# Side-chain substitutions in a minibinder against tRNA-specific adenosine deaminase

The target was a bacterial tRNA-specific adenosine deaminase, an enzyme that converts adenosine to inosine in tRNA. The site spanned helices, strands and loops, with both hydrophobic and charged side chains.

Target sequence: MSAQQADAFWMRQALALAEFAQSQGEVPVGAVLVQGGQRIACGWNRVITDRDPSAHAEVVALRAGAQVLNNYRLLDTTLYVTLEPCPMCAGALVHARVSRVVFAAADPRAGACGSLFNLCRSPLLNHQLQLTGGVLAEESRALLQGFFNVRR

Starting binder, 71 residues: QNGYRMKVELLRDVKTGKKGAKLHRISRSNGDVSYILFEYDPDNPSIRFTAQVISREEAERLLADPRFRRQ

None of these binders was made or assayed, so every structure and outcome is a computed prediction. Each variant carried substitutions in the binder and was compared with its parent, the best design up to that point.

## 1. Methionine 6 to leucine, phenylalanine 49 to lysine

Met6, on the binder's first strand, lay against target Glu19 and Gln22, while Phe49, in a binder loop, touched target Trp44, Arg46 and Val60. By the model, the variant was about as likely to bind as the parent, which was kept.

Leu6 retained only target Glu19, and Lys49 found no steady partner. The pose shifted, bringing binder Ile26 onto target Phe20 and losing hydrogen bonds to target Asp50 and Arg39. The phenylalanine's contacts may have been worth less than they looked.

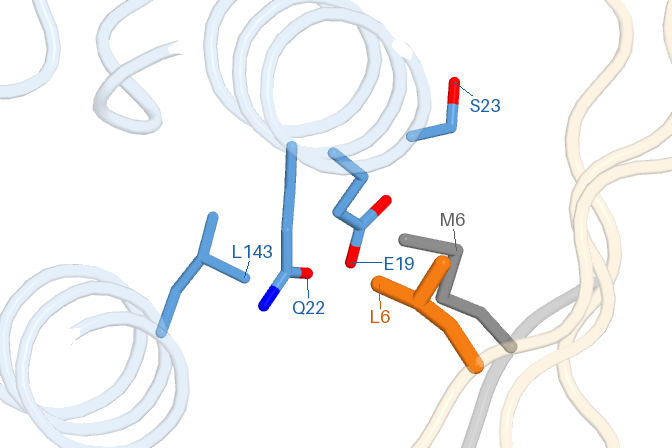
Methionine 6 (gray) to leucine (orange), with target Glu19, Gln22 and Ser23 in blue. Only one of the repeated predictions is pictured each time, with dashes for its possible hydrogen bonds; the text follows the consensus of the predictions, so the two can differ.

## 2. Isoleucine 26 to leucine, glutamine 52 to arginine

Ile26, on the binder's second strand, touched target Ala16, and Gln52, on its fourth, hydrogen-bonded to target Arg39. The model judged this variant less likely to bind, and it was dropped.

Its placement was too uncertain to read contacts from. Altered branching beside target Ala16 or a positive charge beside target Arg39 could have been responsible.

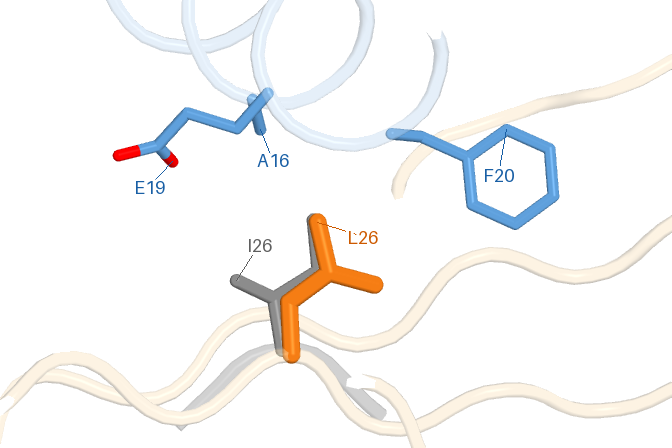
Isoleucine 26 to leucine, with target Ala16, Glu19 and Phe20.

## 3. Phenylalanine 49 to proline

In the parent's loop, Phe49 rested against target Trp44, Arg46 and Val60. With proline there, the design was far more likely to bind, by the model, and became the parent.

Pro49 touched only target Arg46, and binder Ser46 lost its hydrogen bond to target Asp50. However, binder Arg48 now formed salt bridges with target Asp50 and Asp52, despite approaching the target's positive Arg46. Proline restricts the backbone, and probably held the loop so that its neighbour could reach those aspartates.

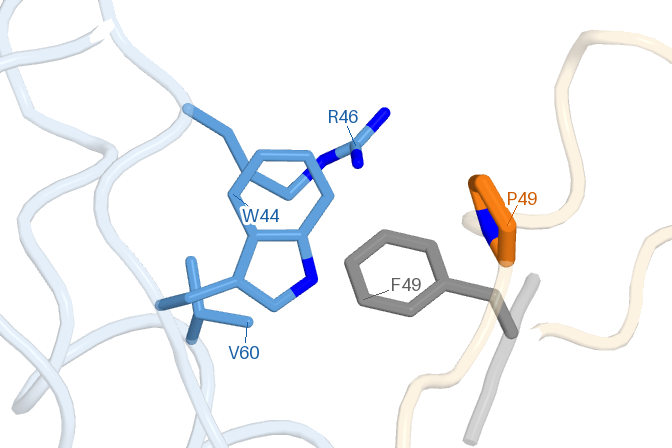
Phenylalanine 49 to proline, with target Trp44, Arg46 and Val60.

## 4. Arginine 28 to alanine

Arg28, on the binder's second strand, lay along target Glu19 and formed a salt bridge with it. Alanine made binding far less likely in the model, so arginine stayed.

No reliable complex emerged. A methyl group has neither arginine's reach nor its charge, so losing the salt bridge was the probable cause.

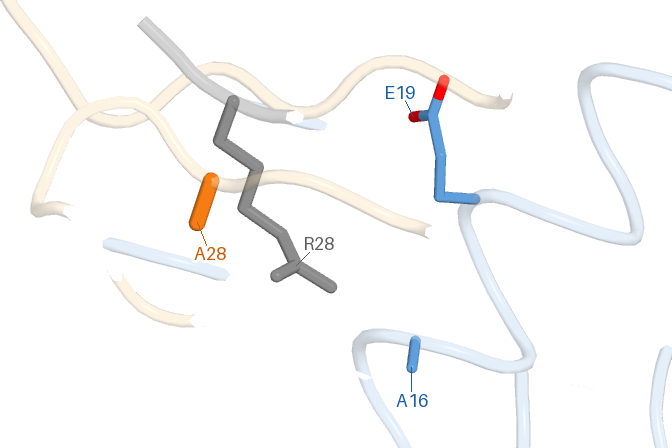
Arginine 28 to alanine, with target Ala16 and Glu19.

## 5. Valine 53 to lysine

Val53, on the binder's fourth strand, contacted target Gln13 and Leu17, and its backbone hydrogen-bonded to target Arg39. The variant was predicted to be far less likely to bind and was discarded.

The model could not place it with confidence. Valine's short, branched side chain favors a strand, and a long, charged lysine may have disturbed both the packing and the backbone bond.

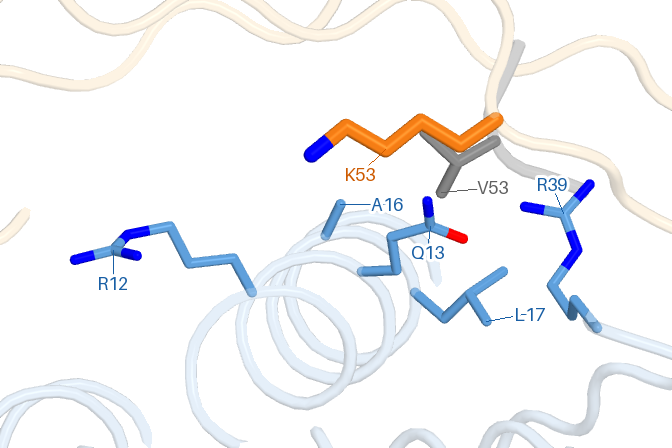
Valine 53 to lysine, laid onto the parent's pose, with target Gln13, Leu17 and Arg39.

## 6. Tyrosine 4 to arginine, serine 34 to isoleucine

Tyr4, in a binder loop, leaned on target Glu19 and hydrogen-bonded to it, while Ser34, on the binder's third strand, grazed target Ala16. Together the substitutions left the design far less likely to bind, by the model, and neither was kept.

The binding geometry was unresolved. Arginine can pair with glutamate, but perhaps could not reproduce the tyrosine's fit, and the isoleucine may also have contributed.

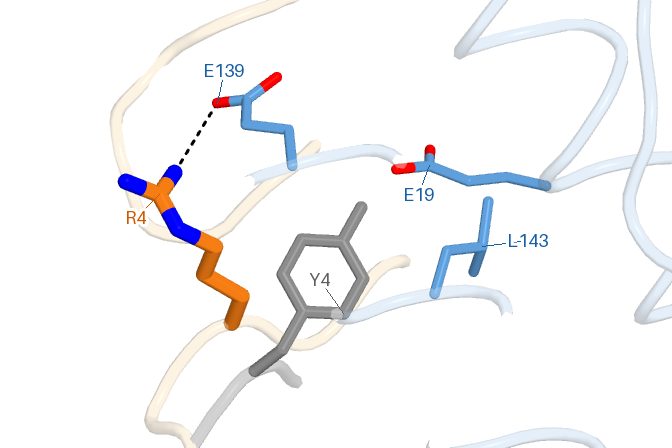
Tyrosine 4 to arginine, with target Glu19, Glu139 and Leu143.

## 7. Alanine 51 to leucine

Ala51, on the binder's fourth strand, sat against target Phe20 and Trp44. The model rated the leucine variant far less likely to bind, and the parent stood.

There was no dependable structure to inspect. Leucine suits aromatic neighbours chemically, but where a methyl group already reached them, extra bulk probably forced the surfaces apart.

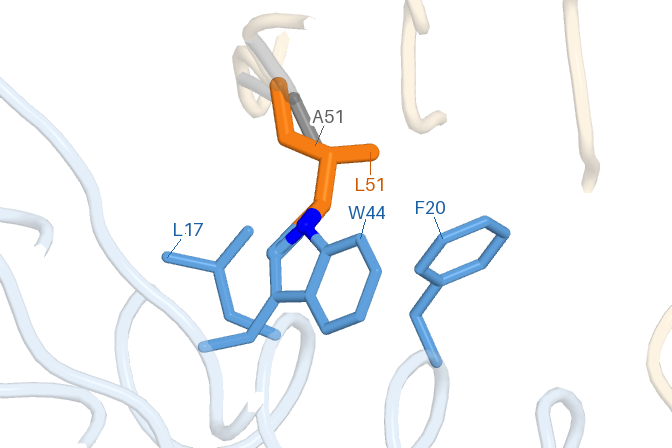
Alanine 51 to leucine, with target Leu17, Phe20 and Trp44.

## 8. Tyrosine 4 to isoleucine

Binder Tyr4, the hydrogen-bonding partner of target Glu19, was here replaced on its own. Predicted binding became far less likely, and tyrosine was retained.

The variant had no convincing position on the target. Isoleucine lacks both the hydroxyl and the flat ring, suggesting that one or both mattered.

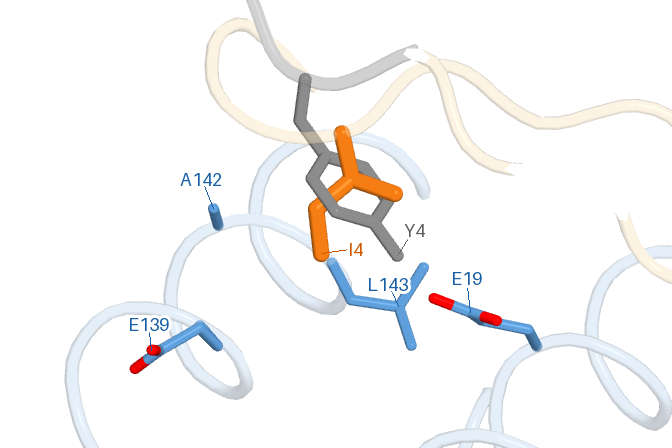
Tyrosine 4 to isoleucine, with target Glu19, Ala142 and Leu143.

## 9. Arginine 28 to histidine

Binder Arg28 supplied the salt bridge to target Glu19. By the model, the histidine variant was far less likely to bind, and it was set aside.

Its contacts could not be established. Histidine is polar but shorter and mostly uncharged at neutral pH, so, like alanine, it presumably could not sustain the bridge.

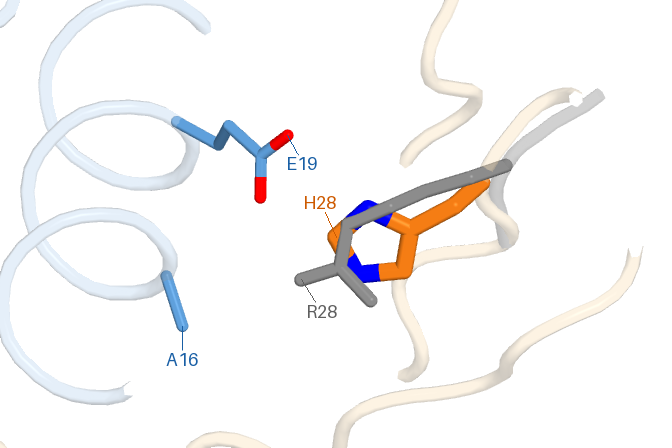
Arginine 28 to histidine, laid onto the parent's pose, with target Ala16 and Glu19.

## 10. Phenylalanine 38 to valine, glutamine 52 to arginine

Phe38, on the binder's third strand, met target Phe20 and Trp44, and binder Gln52 hydrogen-bonded to target Arg39. The model found this variant more likely to bind, and both substitutions joined Pro49 in the new parent.

Val38 kept target Phe20, and Arg52 lay against target Arg39 despite their like charges. Binder Arg48 gained target Val60, while binder Ala51 lost target Phe20. A smaller residue at 38 may have let the binder settle differently, but the contacts did not clearly explain the gain, and neither substitution was tried alone.

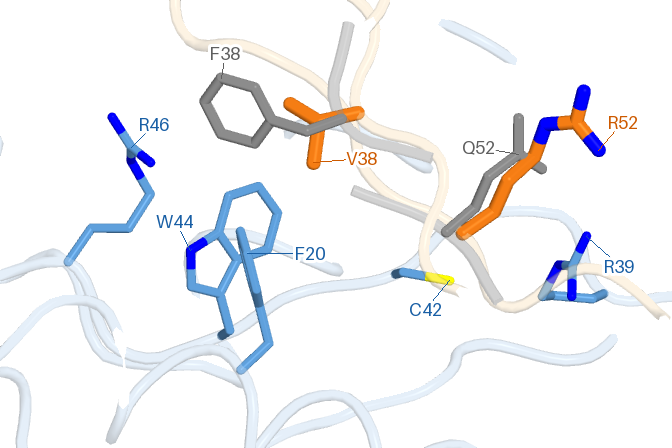
Phenylalanine 38 to valine and glutamine 52 to arginine, with target Phe20, Arg39 and Trp44.

## 11. Isoleucine 36 to phenylalanine, threonine 50 to valine

Ile36, on the binder's third strand, nestled against target Ala16 and Phe20, whereas Thr50, on its fourth, only brushed target Trp44. This pair made the design far less likely to bind in the model and was not carried forward.

No trustworthy pose was obtained. Crowding by the larger ring was plausible, although its effect could not be separated from the valine's.

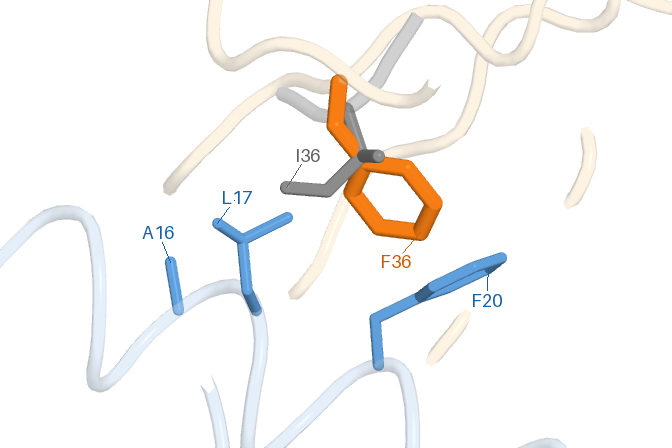
Isoleucine 36 to phenylalanine, laid onto the parent's pose, with target Ala16, Leu17 and Phe20.

## 12. Tyrosine 4 to lysine, valine 38 to methionine

In the parent, Tyr4 hydrogen-bonded to target Glu19 and Val38 touched target Phe20. The variant came out far less likely to bind, by the model, and was dropped.

Neither new side chain held a consistent contact, and binder Ile36 also lost target Phe20. This fitted a need for tyrosine at position 4, though methionine may have shared the blame.

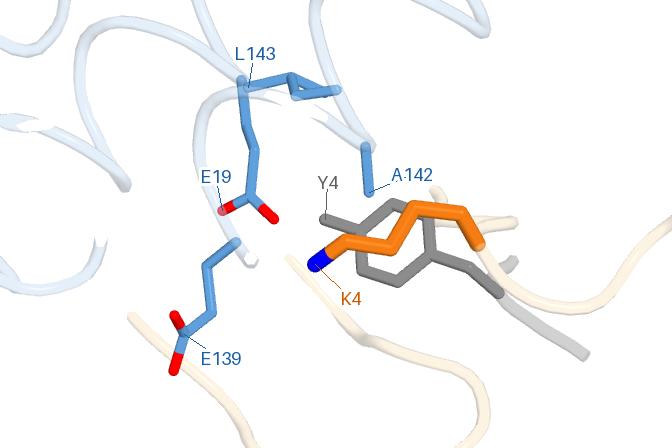
Tyrosine 4 to lysine, with target Glu19, Glu139 and Leu143.

## 13. Arginine 48 to methionine, threonine 50 to tryptophan

Binder Arg48 bridged to target Asp50 and Asp52 and touched target Arg46 and Val60, while binder Thr50 skimmed target Trp44. The model made binding less likely for this variant, so the parent remained.

Met48 kept only target Val60, and Trp50 reached target Ala64 and Val68. The added hydrophobic contact apparently did not make up for the lost salt bridges.

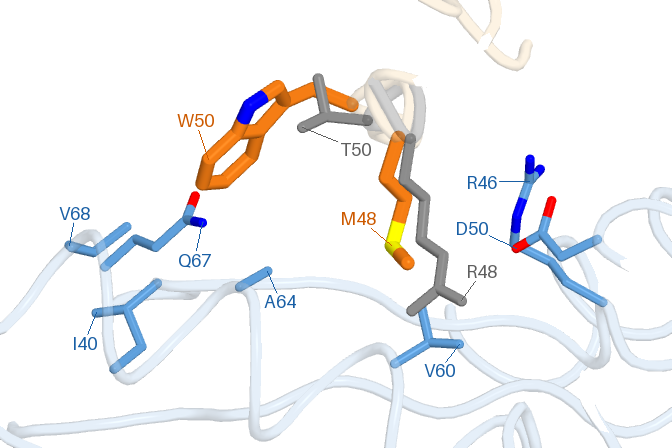
Arginine 48 to methionine and threonine 50 to tryptophan, with target Asp50, Val60, Ala64 and Val68.

## 14. Valine 8 to alanine

Val8, on the binder's first strand, rested on target Ser23. Alanine left the predicted likelihood of binding about the same and was not adopted.

Ala8 scarcely reached the serine, and binder Ile26 traded target Ala16 for Phe20. The valine's contact therefore seemed to contribute little.

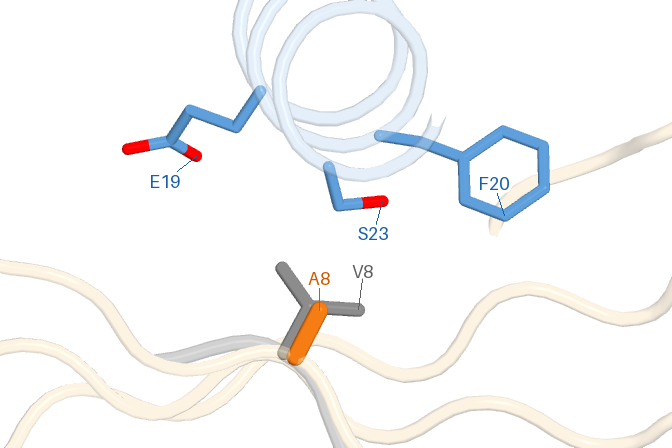
Valine 8 to alanine, with target Glu19, Phe20 and Ser23.

## 15. Valine 53 to lysine

In the parent now carrying Val38 and Arg52, Val53 touched target Gln13 and kept its backbone hydrogen bond to target Arg39. Lysine again made the design far less likely to bind, by the model, and valine stayed.

The complex was once more uncertain. The same result in two parents suggested a requirement of the position itself, perhaps for a compact, uncharged side chain.

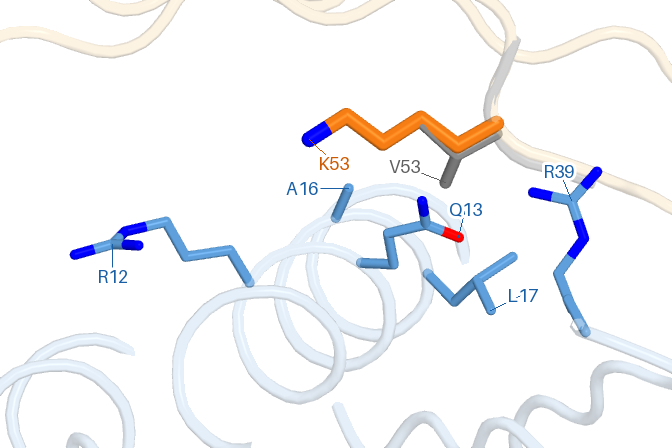
Valine 53 to lysine, laid onto the parent's pose, with target Arg12, Gln13 and Arg39.

## 16. Isoleucine 26 to tyrosine, arginine 48 to tyrosine

Binder Ile26 contacted target Ala16 and Glu19, and binder Arg48 paired with target Asp50 and Asp52. With both tyrosines, binding was computed to be far less likely, and the variant was discarded.

The model settled on no clear arrangement. Crowding against the target helix, loss of the loop's salt bridges, or both could account for this.

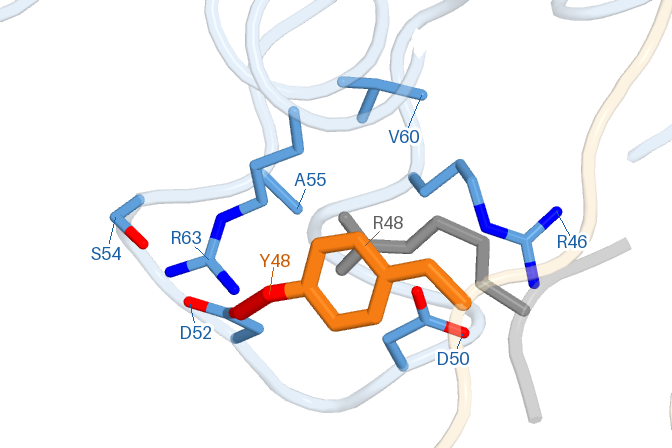
Arginine 48 to tyrosine, with target Arg46, Asp50, Asp52 and Val60.

## 17. Valine 8 to alanine, alanine 51 to proline

Binder Val8 touched target Ser23, and binder Ala51 lay on target Trp44. By the model, this variant was less likely to bind, and the parent was kept.

Ala8 grazed the serine and Pro51 still met the tryptophan, but binder Ile26 lost target Ala16 and binder Pro49 lost target Arg46. Since Ala8 alone had changed little, Pro51 was the likelier cause. Proline lacks a backbone amide hydrogen and may have distorted the strand.

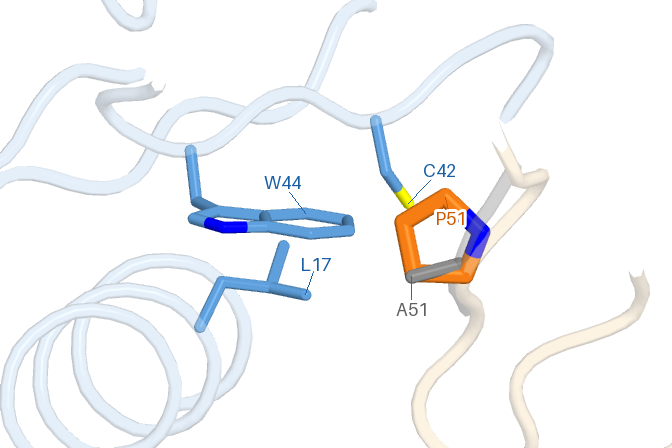
Alanine 51 to proline, with target Leu17, Cys42 and Trp44.

## What the predictions favored

The best design was variant 10, carrying phenylalanine 38 to valine, phenylalanine 49 to proline and glutamine 52 to arginine. The model gave it a confident interface and rated it far more likely to bind than the start.

Final sequence: QNGYRMKVELLRDVKTGKKGAKLHRISRSNGDVSYILVEYDPDNPSIRPTARVISREEAERLLADPRFRRQ

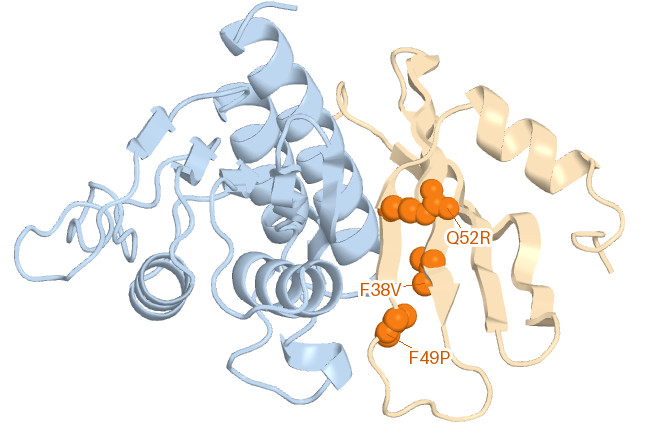
The final complex, with the target pale blue, the binder pale orange and side chains that differ from the start as orange spheres.

The predictions favored polar anchors around a closely fitting hydrophobic centre. Target Glu19 was best served by a hydrogen bond from binder Tyr4 and a salt bridge from binder Arg28. Target Asp50 and Asp52 paired with binder Arg48, probably positioned by the adjacent Pro49.

Between these anchors, the model preferred modest aliphatic side chains on the binder: Ile26, Ile36 and Val38 over target Ala16 and Phe20, Ala51 against target Trp44, and Val53 beside target Gln13. Binder position 8 tolerated a smaller residue, and binder Val38 and Arg52 were supported only as a pair.

The predictions argued against removing the anchors, putting lysine at binder position 53, or putting leucine or proline at 51. Aromatic rings at binder positions 26 and 36 also looked unfavorable, though each was tried only alongside another substitution.